Mutations in a minibinder against a CMP/dCMP-type deaminase domain-containing protein

The target is a CMP/dCMP-type deaminase domain-containing protein from Streptomyces.

Target sequence: MAGAAPVLTHNCGNAAADAQADLASMRNQLNMDQVGTSTPKKEGTLARLDYQGQTFYGMNAPGVQHSNPGGVMNMHLLHAEGDALAQAHRAGLRGGVATLHTDRAPCPFCRNNFAGMSRALNLNALMVYGPNGLAGVYSRQAGRYIRLR

Starting binder sequence: DDIDYSNYPVLAVQVLPDGKVYIYFKMSKDEIRVLSVNTEKSKTFPTKDLEDLLKKPKELSSIDV

Predicted complex (target, then binder):
């Protein structure tokens, strides 16, 4: 392949803010409580994955049957973050860079599993944005997720 | 490094084709700090260098070793 652009750069700000507004709008469409209006358990988390030109929405759905025959991401399907990534995996998307937006800070369980989920998708990087900005980044070269927030 | 980055705005996240990732933090009006995700090392640069660094990330080699 002739020289592809060597750098993918994401400027923080408008795109992350737009995604948070979209998640709030999606909560309304799904008849979910808005974040901060009841309890965290009842509110859950809504996630939006932007990846290869597609958008996947994941939700905490402990009462929803998750059928994921892929296996490696099964434990994560109960969390919005894992649900969104599993959808991309089931769609056959692999490689490149993905951006995940969550409307609540990722929990320790999700943070501990972002690297595994990213490896299942063969990602070069996964950027994770929470409500307070960039929560962390997975890098393939580092082989790990680095928490920032 | 010992910096708590949670208090600083992120200006950019840069992903290179080889999988290196750099995060650019606004430390002040005049200073940015660039973190290599791969090594967790970082270095401070004048804010005026931001565009040049984004164009030529190879100048970040000192935080990749």
């Amino acid at each position: 392949m002739a020289g592809a652009a060597p750098v993918l750069t994401h400027n923080c700000g408008n795109a992350a803010a737009d995604a948070q507004a979209d998640l709030a709008s999606m909560r309304n469409q799904l008849n979910m409580d808005q974040v901060g209006t009841s309890t965290p358990k009842k509110e859950g988390t809504l996630a939006r994955l932007d990846y290869q030109g597609q958008t996947f929405y994941g939700m905490n759905a402990p009462g929803v049957q998750h059928s994921n025959p892929g296996g490696v991401m099964n434990m994560h399907l109960l969390h919005a973050e894992g649900d969104a990534l599993a959808q991309a995996h089931r769609a056959g998307l692999r490689g490149g860079v993905a951006t995940l937006h969550t409307d609540r800070a990722p929990c320790p369980f999700c943070r501990n599993n972002f690297a595994g989920m990213s490896r299942a998708l063969n990602l070069n990087a996964l950027m994770v944005y929470g409500p307070n900005g960039l929560a962390g980044v997975y890098s393939r070269q580092a082989g790990r997720y680095i928490r920032l927030r | 490094d010992d910096i708590d980055y949670s208090n600083y705005p992120v200006l950019a996240v840069q992903v290179l084709p080889d999988g290196k990732v750099y995060i650019y933090f606004k430390m002040s009006k005049d200073e940015i700090r660039v973190l290599s995700v791969n090594t967790e090392k970082s270095k401070t640069f004048p804010t005026k260098d931001l565009e040049d660094l984004l164009k030529k990330p190879k100048e970040l080699s000192s935080i990749d070793v």

All structures and binding outcomes described here are computed predictions, and none has been measured.

1. The predicted result of Val13Leu with Thr39Gln is a large loss of binding, so the starting design remains the parent. Binder Val13, in the first strand, rests against target Met127, while loop residue Thr39 has no lasting contact. The variant cannot be placed reliably on the target. The longer leucine may crowd the site at Met127, but the effects of the two mutations cannot be separated.

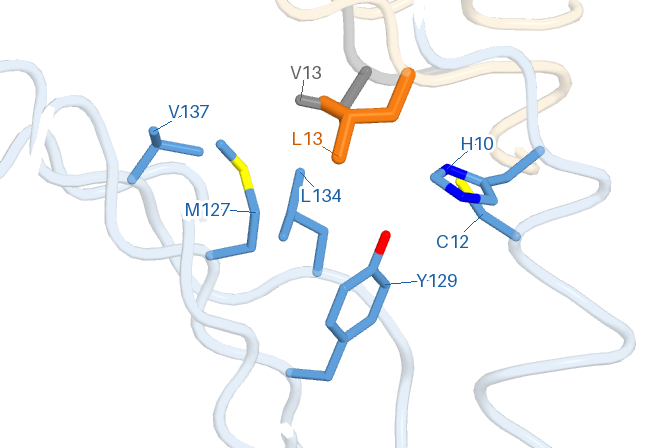
Val13Leu is shown near target Met127, Tyr129, Leu134 and Val137, with the old side chain gray, the new one orange and target residues blue. In every panel, a dashed line is a polar contact in that particular model; the text follows the consensus of the predictions, so the two can differ.

2. Introduced into the parent, Leu16Phe produces essentially no change in predicted binding and is not kept. Binder Leu16, in the first strand, only grazes target Pro6, whereas phenylalanine lies against both Ala5 and Pro6. Extra contact with this end of the target chain appears to be worth little.

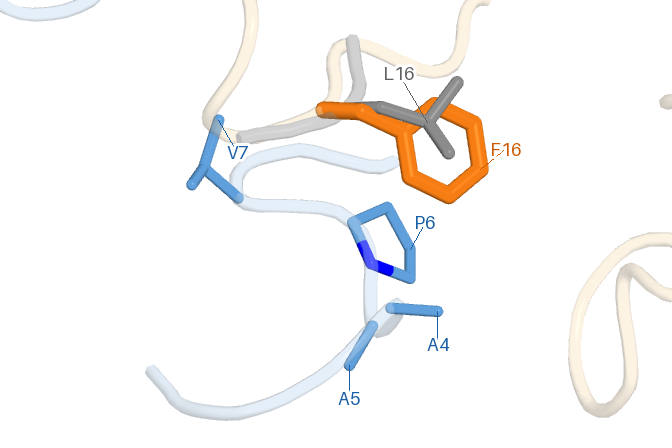
Leu16Phe is shown beside target Ala4, Ala5, Pro6 and Val7.

3. If Phe25Asn is introduced, binding is expected to be severely impaired. Binder Phe25, in the second strand, leans on target Leu148, and with asparagine there the binder has no well-defined position. A small polar amide is probably a poor substitute for a nonpolar ring, either against the leucine or within the binder's own fold.

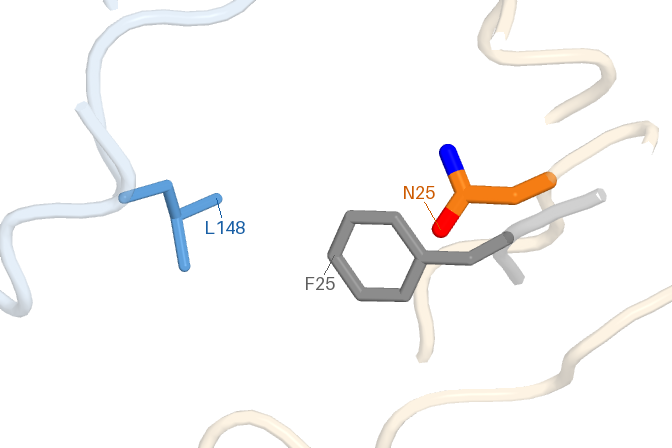
Phe25Asn is shown beside target Leu148.

4. With Phe25Met, the modelled hold on the target is about unchanged, and the parent stands. Methionine does not maintain the ring's contact with target Leu148, but binder Tyr5 now meets that residue. Compared with asparagine, this suggests that nonpolar bulk at position 25 matters more than the ring or its particular contact.

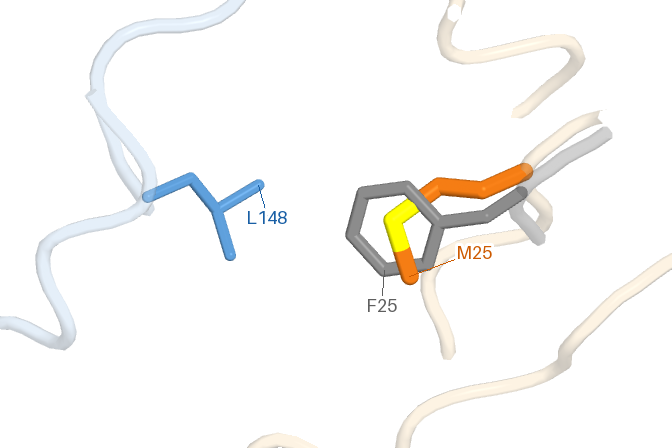
Phe25Met is shown beside target Leu148.

5. Asp18Met is predicted to make a much looser binder than the parent. Asp18 sits in a binder loop and only brushes target Gln141, yet the variant has no dependable binding position. So light a contact does not explain the result. Aspartate often stabilizes tight turns, and it may do so here between the first two strands.

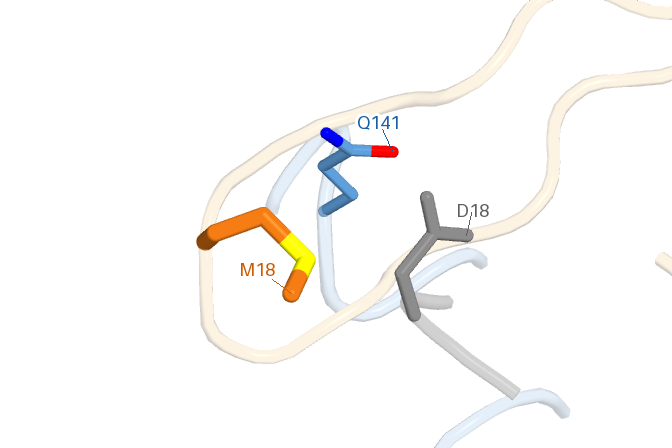
Asp18Met is shown near target Gln141, with the variant overlaid on the parent's pose.

6. The Ile23Val variant is computed to bind better than the parent and takes its place. In the binder's second strand, Ile23 contacts target Leu134, Val137 and Leu148, and valine retains only the leucines. Valine is still nonpolar and well suited to a strand, and its smaller size may let the binder settle more comfortably on this hydrophobic patch.

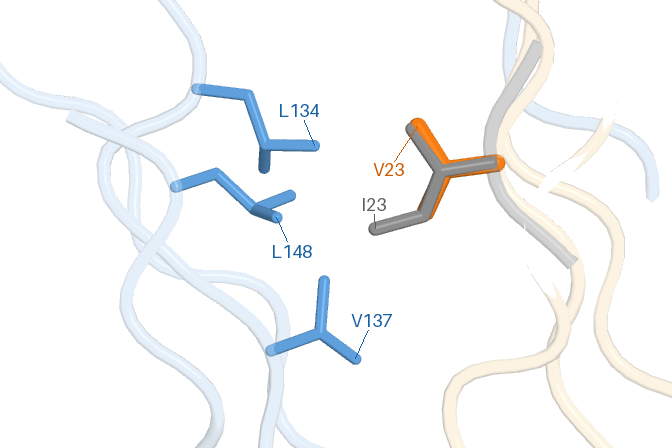
Ile23Val is shown among target Leu134, Val137 and Leu148.

7. The prediction for Glu40Gly is a loss of binding. Binder Glu40, in the fourth strand, forms a salt bridge with target Arg144 and lies against Ile146, and glycine does neither. Binder Ser6 and Phe25 also lose their packing on target Arg149 and Leu148, respectively, and binder Asp18 loses its backbone hydrogen bond to target Gln141. Both the missing charge and a more flexible strand could contribute.

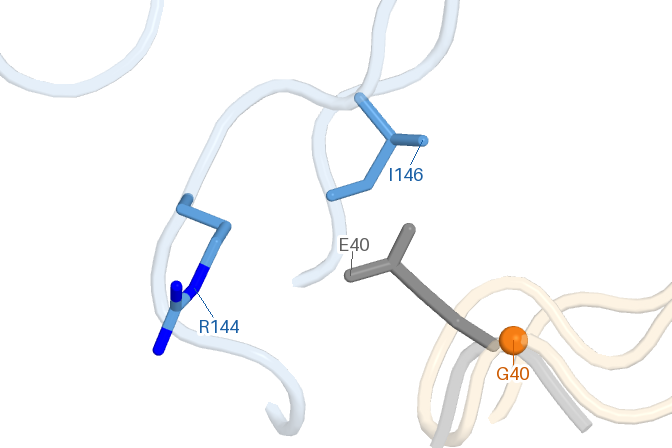
Glu40Gly is shown beside target Arg144 and Ile146.

8. Placed in the parent, Glu40Lys produces a loss in predicted binding. Lysine still reaches target Ile146 but replaces the salt bridge with a like charge near Arg144. Binder Lys20 gains contact with target Gln141, while binder Val13 and Val15 lose their backbone hydrogen bonds to target His10 and Leu8, and binder Gln14 leaves target Val7. Together with the glycine variant, this points to the value of a negative charge.

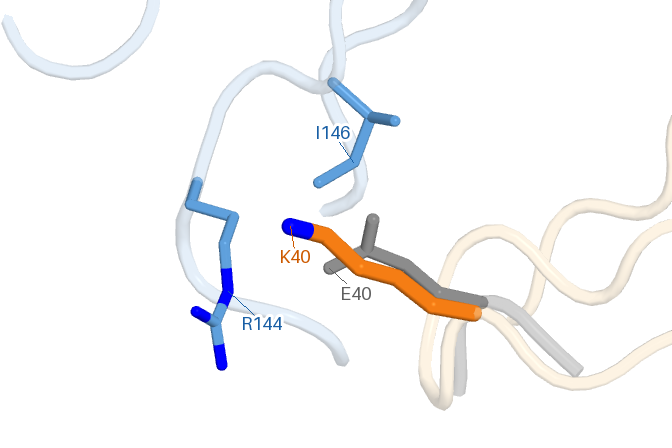
Glu40Lys is shown beside target Arg144 and Ile146.

9. If Val15Glu is introduced, the computed verdict is a large impairment. Binder Val15 pairs its backbone with target Leu8 and sets its side chain against Val97 and Ala125. No trustworthy arrangement of the complex emerges with glutamate, probably because burying a charge against these nonpolar residues is costly.

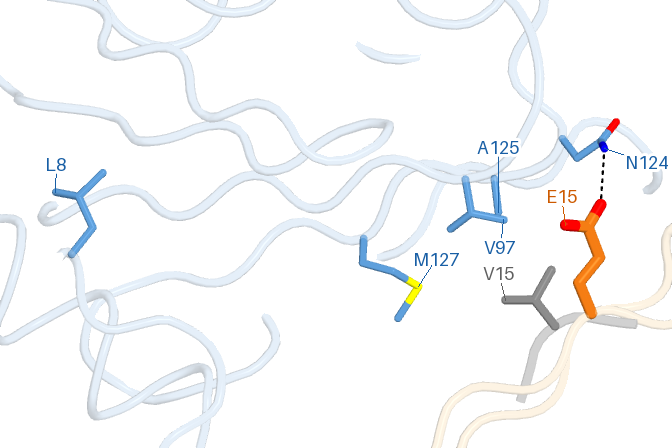
Val15Glu is shown near target Leu8, Val97, Ala125 and Met127.

10. With Asn38Tyr, the binder's predicted hold loosens. Binder loop residue Asn38 hydrogen-bonds to target Ser139 and rests on Gln141, whereas tyrosine covers Gln141 and Ala142 without that bond. Binder Lys20 gains contact with target Gln141, but binder Val13 and Val15 lose their backbone pairing, and binder Leu16 parts from target Val7. The bulky ring may shift the binder at a site better served by a compact polar group.

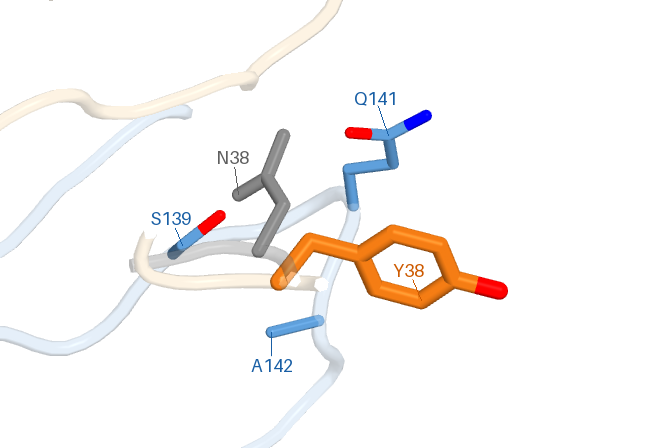
Asn38Tyr is shown beside target Ser139, Gln141 and Ala142.

11. Lys20Glu with Phe25Lys is expected to make a far looser binder. Both positions lie in the binder's second strand, where Lys20 skims target Gln141 and Phe25 meets target Leu148. The variant's placement is too uncertain to assign contacts. A penalty for lysine would fit the apparent nonpolar preference at position 25, although the charge reversal at position 20 may share responsibility.

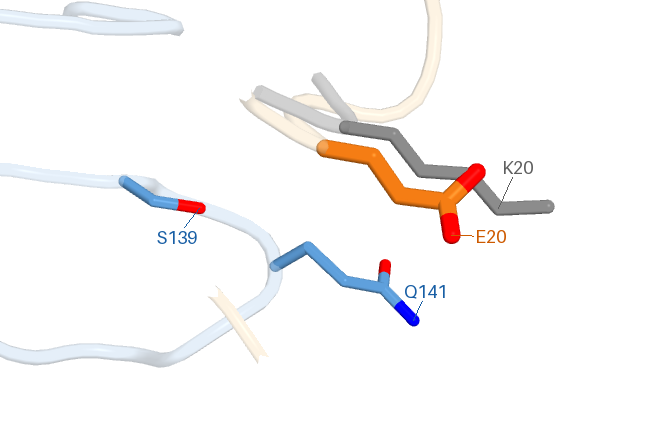
Lys20Glu is shown near target Ser139 and Gln141.

12. The Val10Leu variant is modelled as binding much less well than the parent. Binder loop residue Val10 sits against target Cys12 and Leu134. Leucine keeps these partners and adds Tyr129, while binder Phe25 loses contact with target Leu148. The contacts alone do not account for so large a loss, though the longer side chain may disturb how the binder is seated.

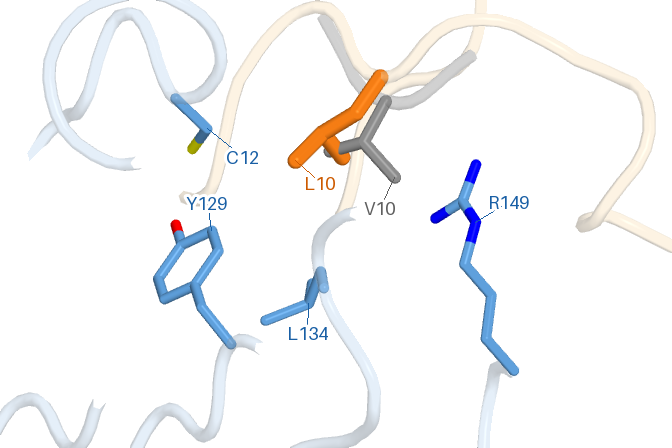
Val10Leu is shown among target Cys12, Tyr129, Leu134 and Arg149.

13. The computed result for Tyr5Ala is a loss of binding. At this binder loop position, tyrosine and alanine alike make only marginal contact with target Leu148 and Arg149. However, binder Ser6 no longer packs against Arg149, nor binder Phe25 against Leu148. The tyrosine may therefore act indirectly, holding nearby binder residues in place.

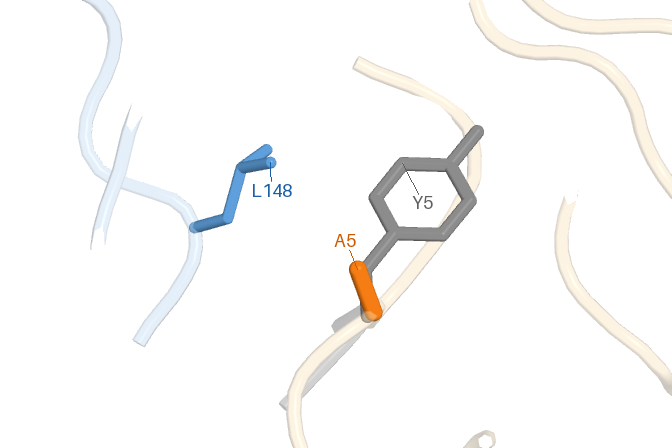
Tyr5Ala is shown near target Leu148.

14. Introduced into the parent, Val21Ile produces a gain in predicted binding and is carried forward alongside Ile23Val. Either side chain at this second-strand position contacts target Val137 and Ser139, and the gain comes despite binder Phe25 losing contact with target Leu148. No new partner explains it, but the slightly larger isoleucine may fill the same space more completely.

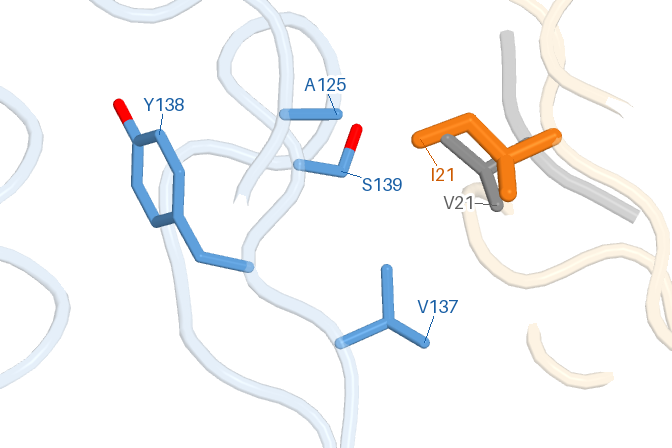
Val21Ile is shown near target Ala125, Val137, Tyr138 and Ser139.

15. If Val23Ile and Lys55Ile are introduced together, binding is predicted to be impaired. In this parent, Val23 contacts only target Leu134. Isoleucine also reaches Leu148, while binder Pro17 loses contact with target Ala5. Position 55, in the binder's helix, has no persistent target contact in either form. The result agrees with the earlier preference for valine at position 23, although an effect of the helix mutation cannot be excluded.

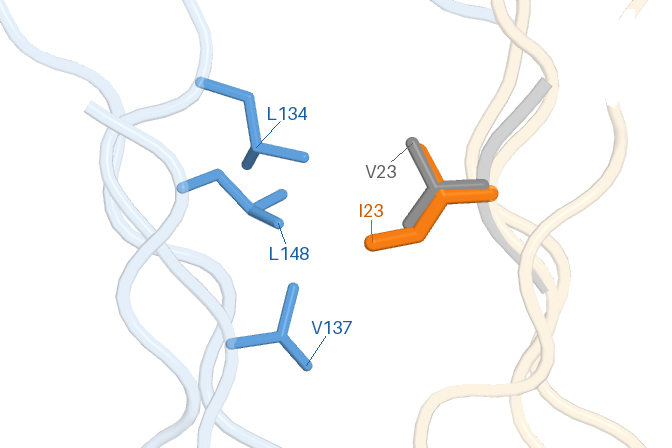
Val23Ile is shown among target Leu134, Val137 and Leu148.

16. With Ala12Gly and Ile21Val, the modelled hold loosens greatly. Binder position 21 keeps its partners, target Val137 and Ser139, while the faint contact of position 12 moves from target Thr9 and His10 to Leu8. Binder Val13, Val15 and Gly19 gain backbone hydrogen bonds to target Thr9, Val7 and Ser139, respectively. Binder Gln14 and Val37 come away from target Val7 and Val137, and binder Asn38 loses a hydrogen bond to target Gln141. The first strand appears to slip by one residue, perhaps because glycine makes it more flexible, but the variant also undoes a favorable mutation at position 21.

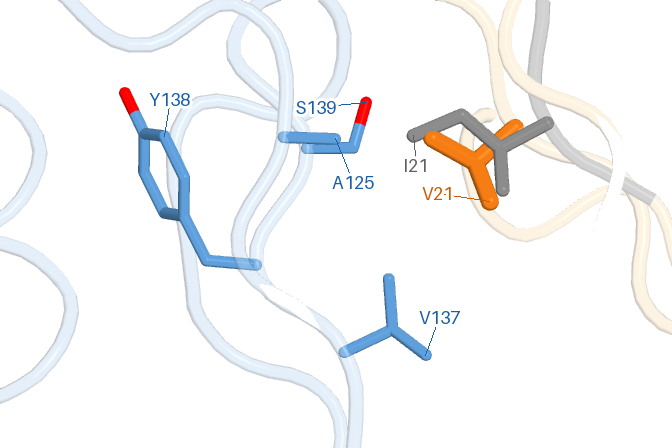
Ile21Val is shown near target Ala125, Val137, Tyr138 and Ser139.

17. Leu35Phe with Leu50Phe is predicted to make a tighter binder, and both mutations are kept. In the binder's third strand, Leu35 scarcely reaches target Leu148, whereas phenylalanine lies against Ile146 and Leu148. Helix position 50 has no stable target contact before or after. Binder Phe25 regains target Leu148, while binder Ser6 and Gln14 lose their packing on target Arg149 and Val7. Fuller coverage of the hydrophobic patch by Phe35 is a plausible cause, but neither mutation is tested alone.

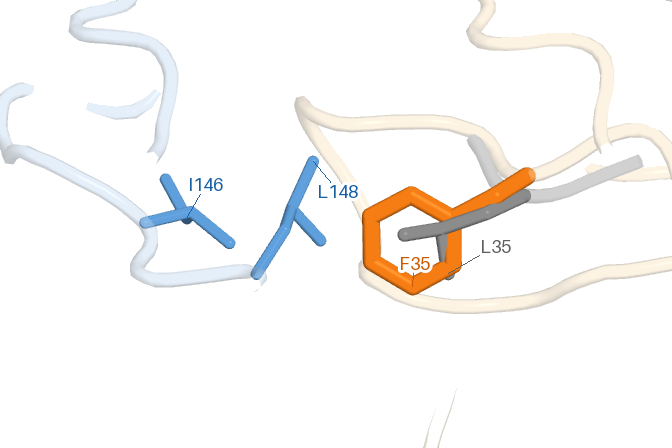
Leu35Phe is shown beside target Ile146 and Leu148.

The best design overall carries Val21Ile, Ile23Val, Leu35Phe and Leu50Phe. It is predicted to bind far better than the starting design, and its interface is modelled with confidence.

Final binder sequence: DDIDYSNYPVLAVQVLPDGKIYVYFKMSKDEIRVFSVNTEKSKTFPTKDFEDLLKKPKELSSIDV

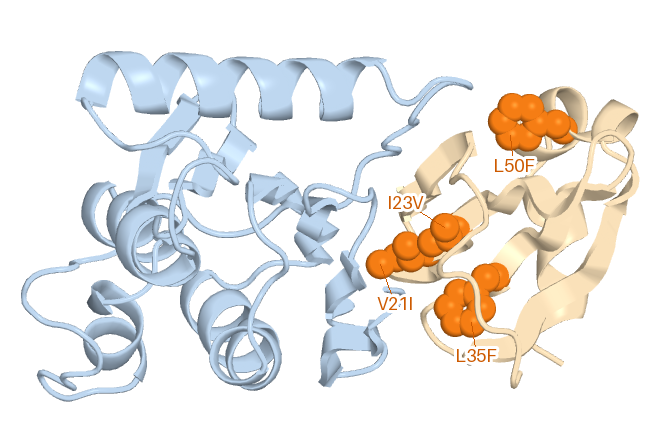
The whole final complex is shown with the target pale blue, the binder pale orange and the side chains that differ from the start as orange spheres.

The predictions favor a binder that covers target Leu134, Val137, Ile146 and Leu148 with nonpolar side chains of closely matched size. On the binder, this means valine rather than leucine at position 10, isoleucine at 21 and valine at 23, with Val37 also lying on the patch. Phenylalanine at 35 is favored in combination with phenylalanine at 50, and position 25 accepts phenylalanine or methionine. In the first strand, valine at 15 suits the nonpolar surface around target Ala125.

Around this core, the predictions favor an acidic residue at binder position 40 facing target Arg144, and asparagine at 38 hydrogen-bonding to target Ser139 and Gln141. Backbone hydrogen bonds link binder Ser6 and Tyr8 to target Arg149, and binder Asp18 to target Gln141. Binder Tyr5 and Asp18 are best retained even though they offer little direct packing.

The predictions disfavor a charge at binder position 15, a polar side chain at 25, a bulky ring at 38, and removal or reversal of the charge at 40. Glycine at 12 and leucine at 13 are also suspect, though each appears only alongside another mutation. Reaching more target residues is not enough by itself, since the larger side chains at positions 10, 16 and 23 all do so without improving predicted binding.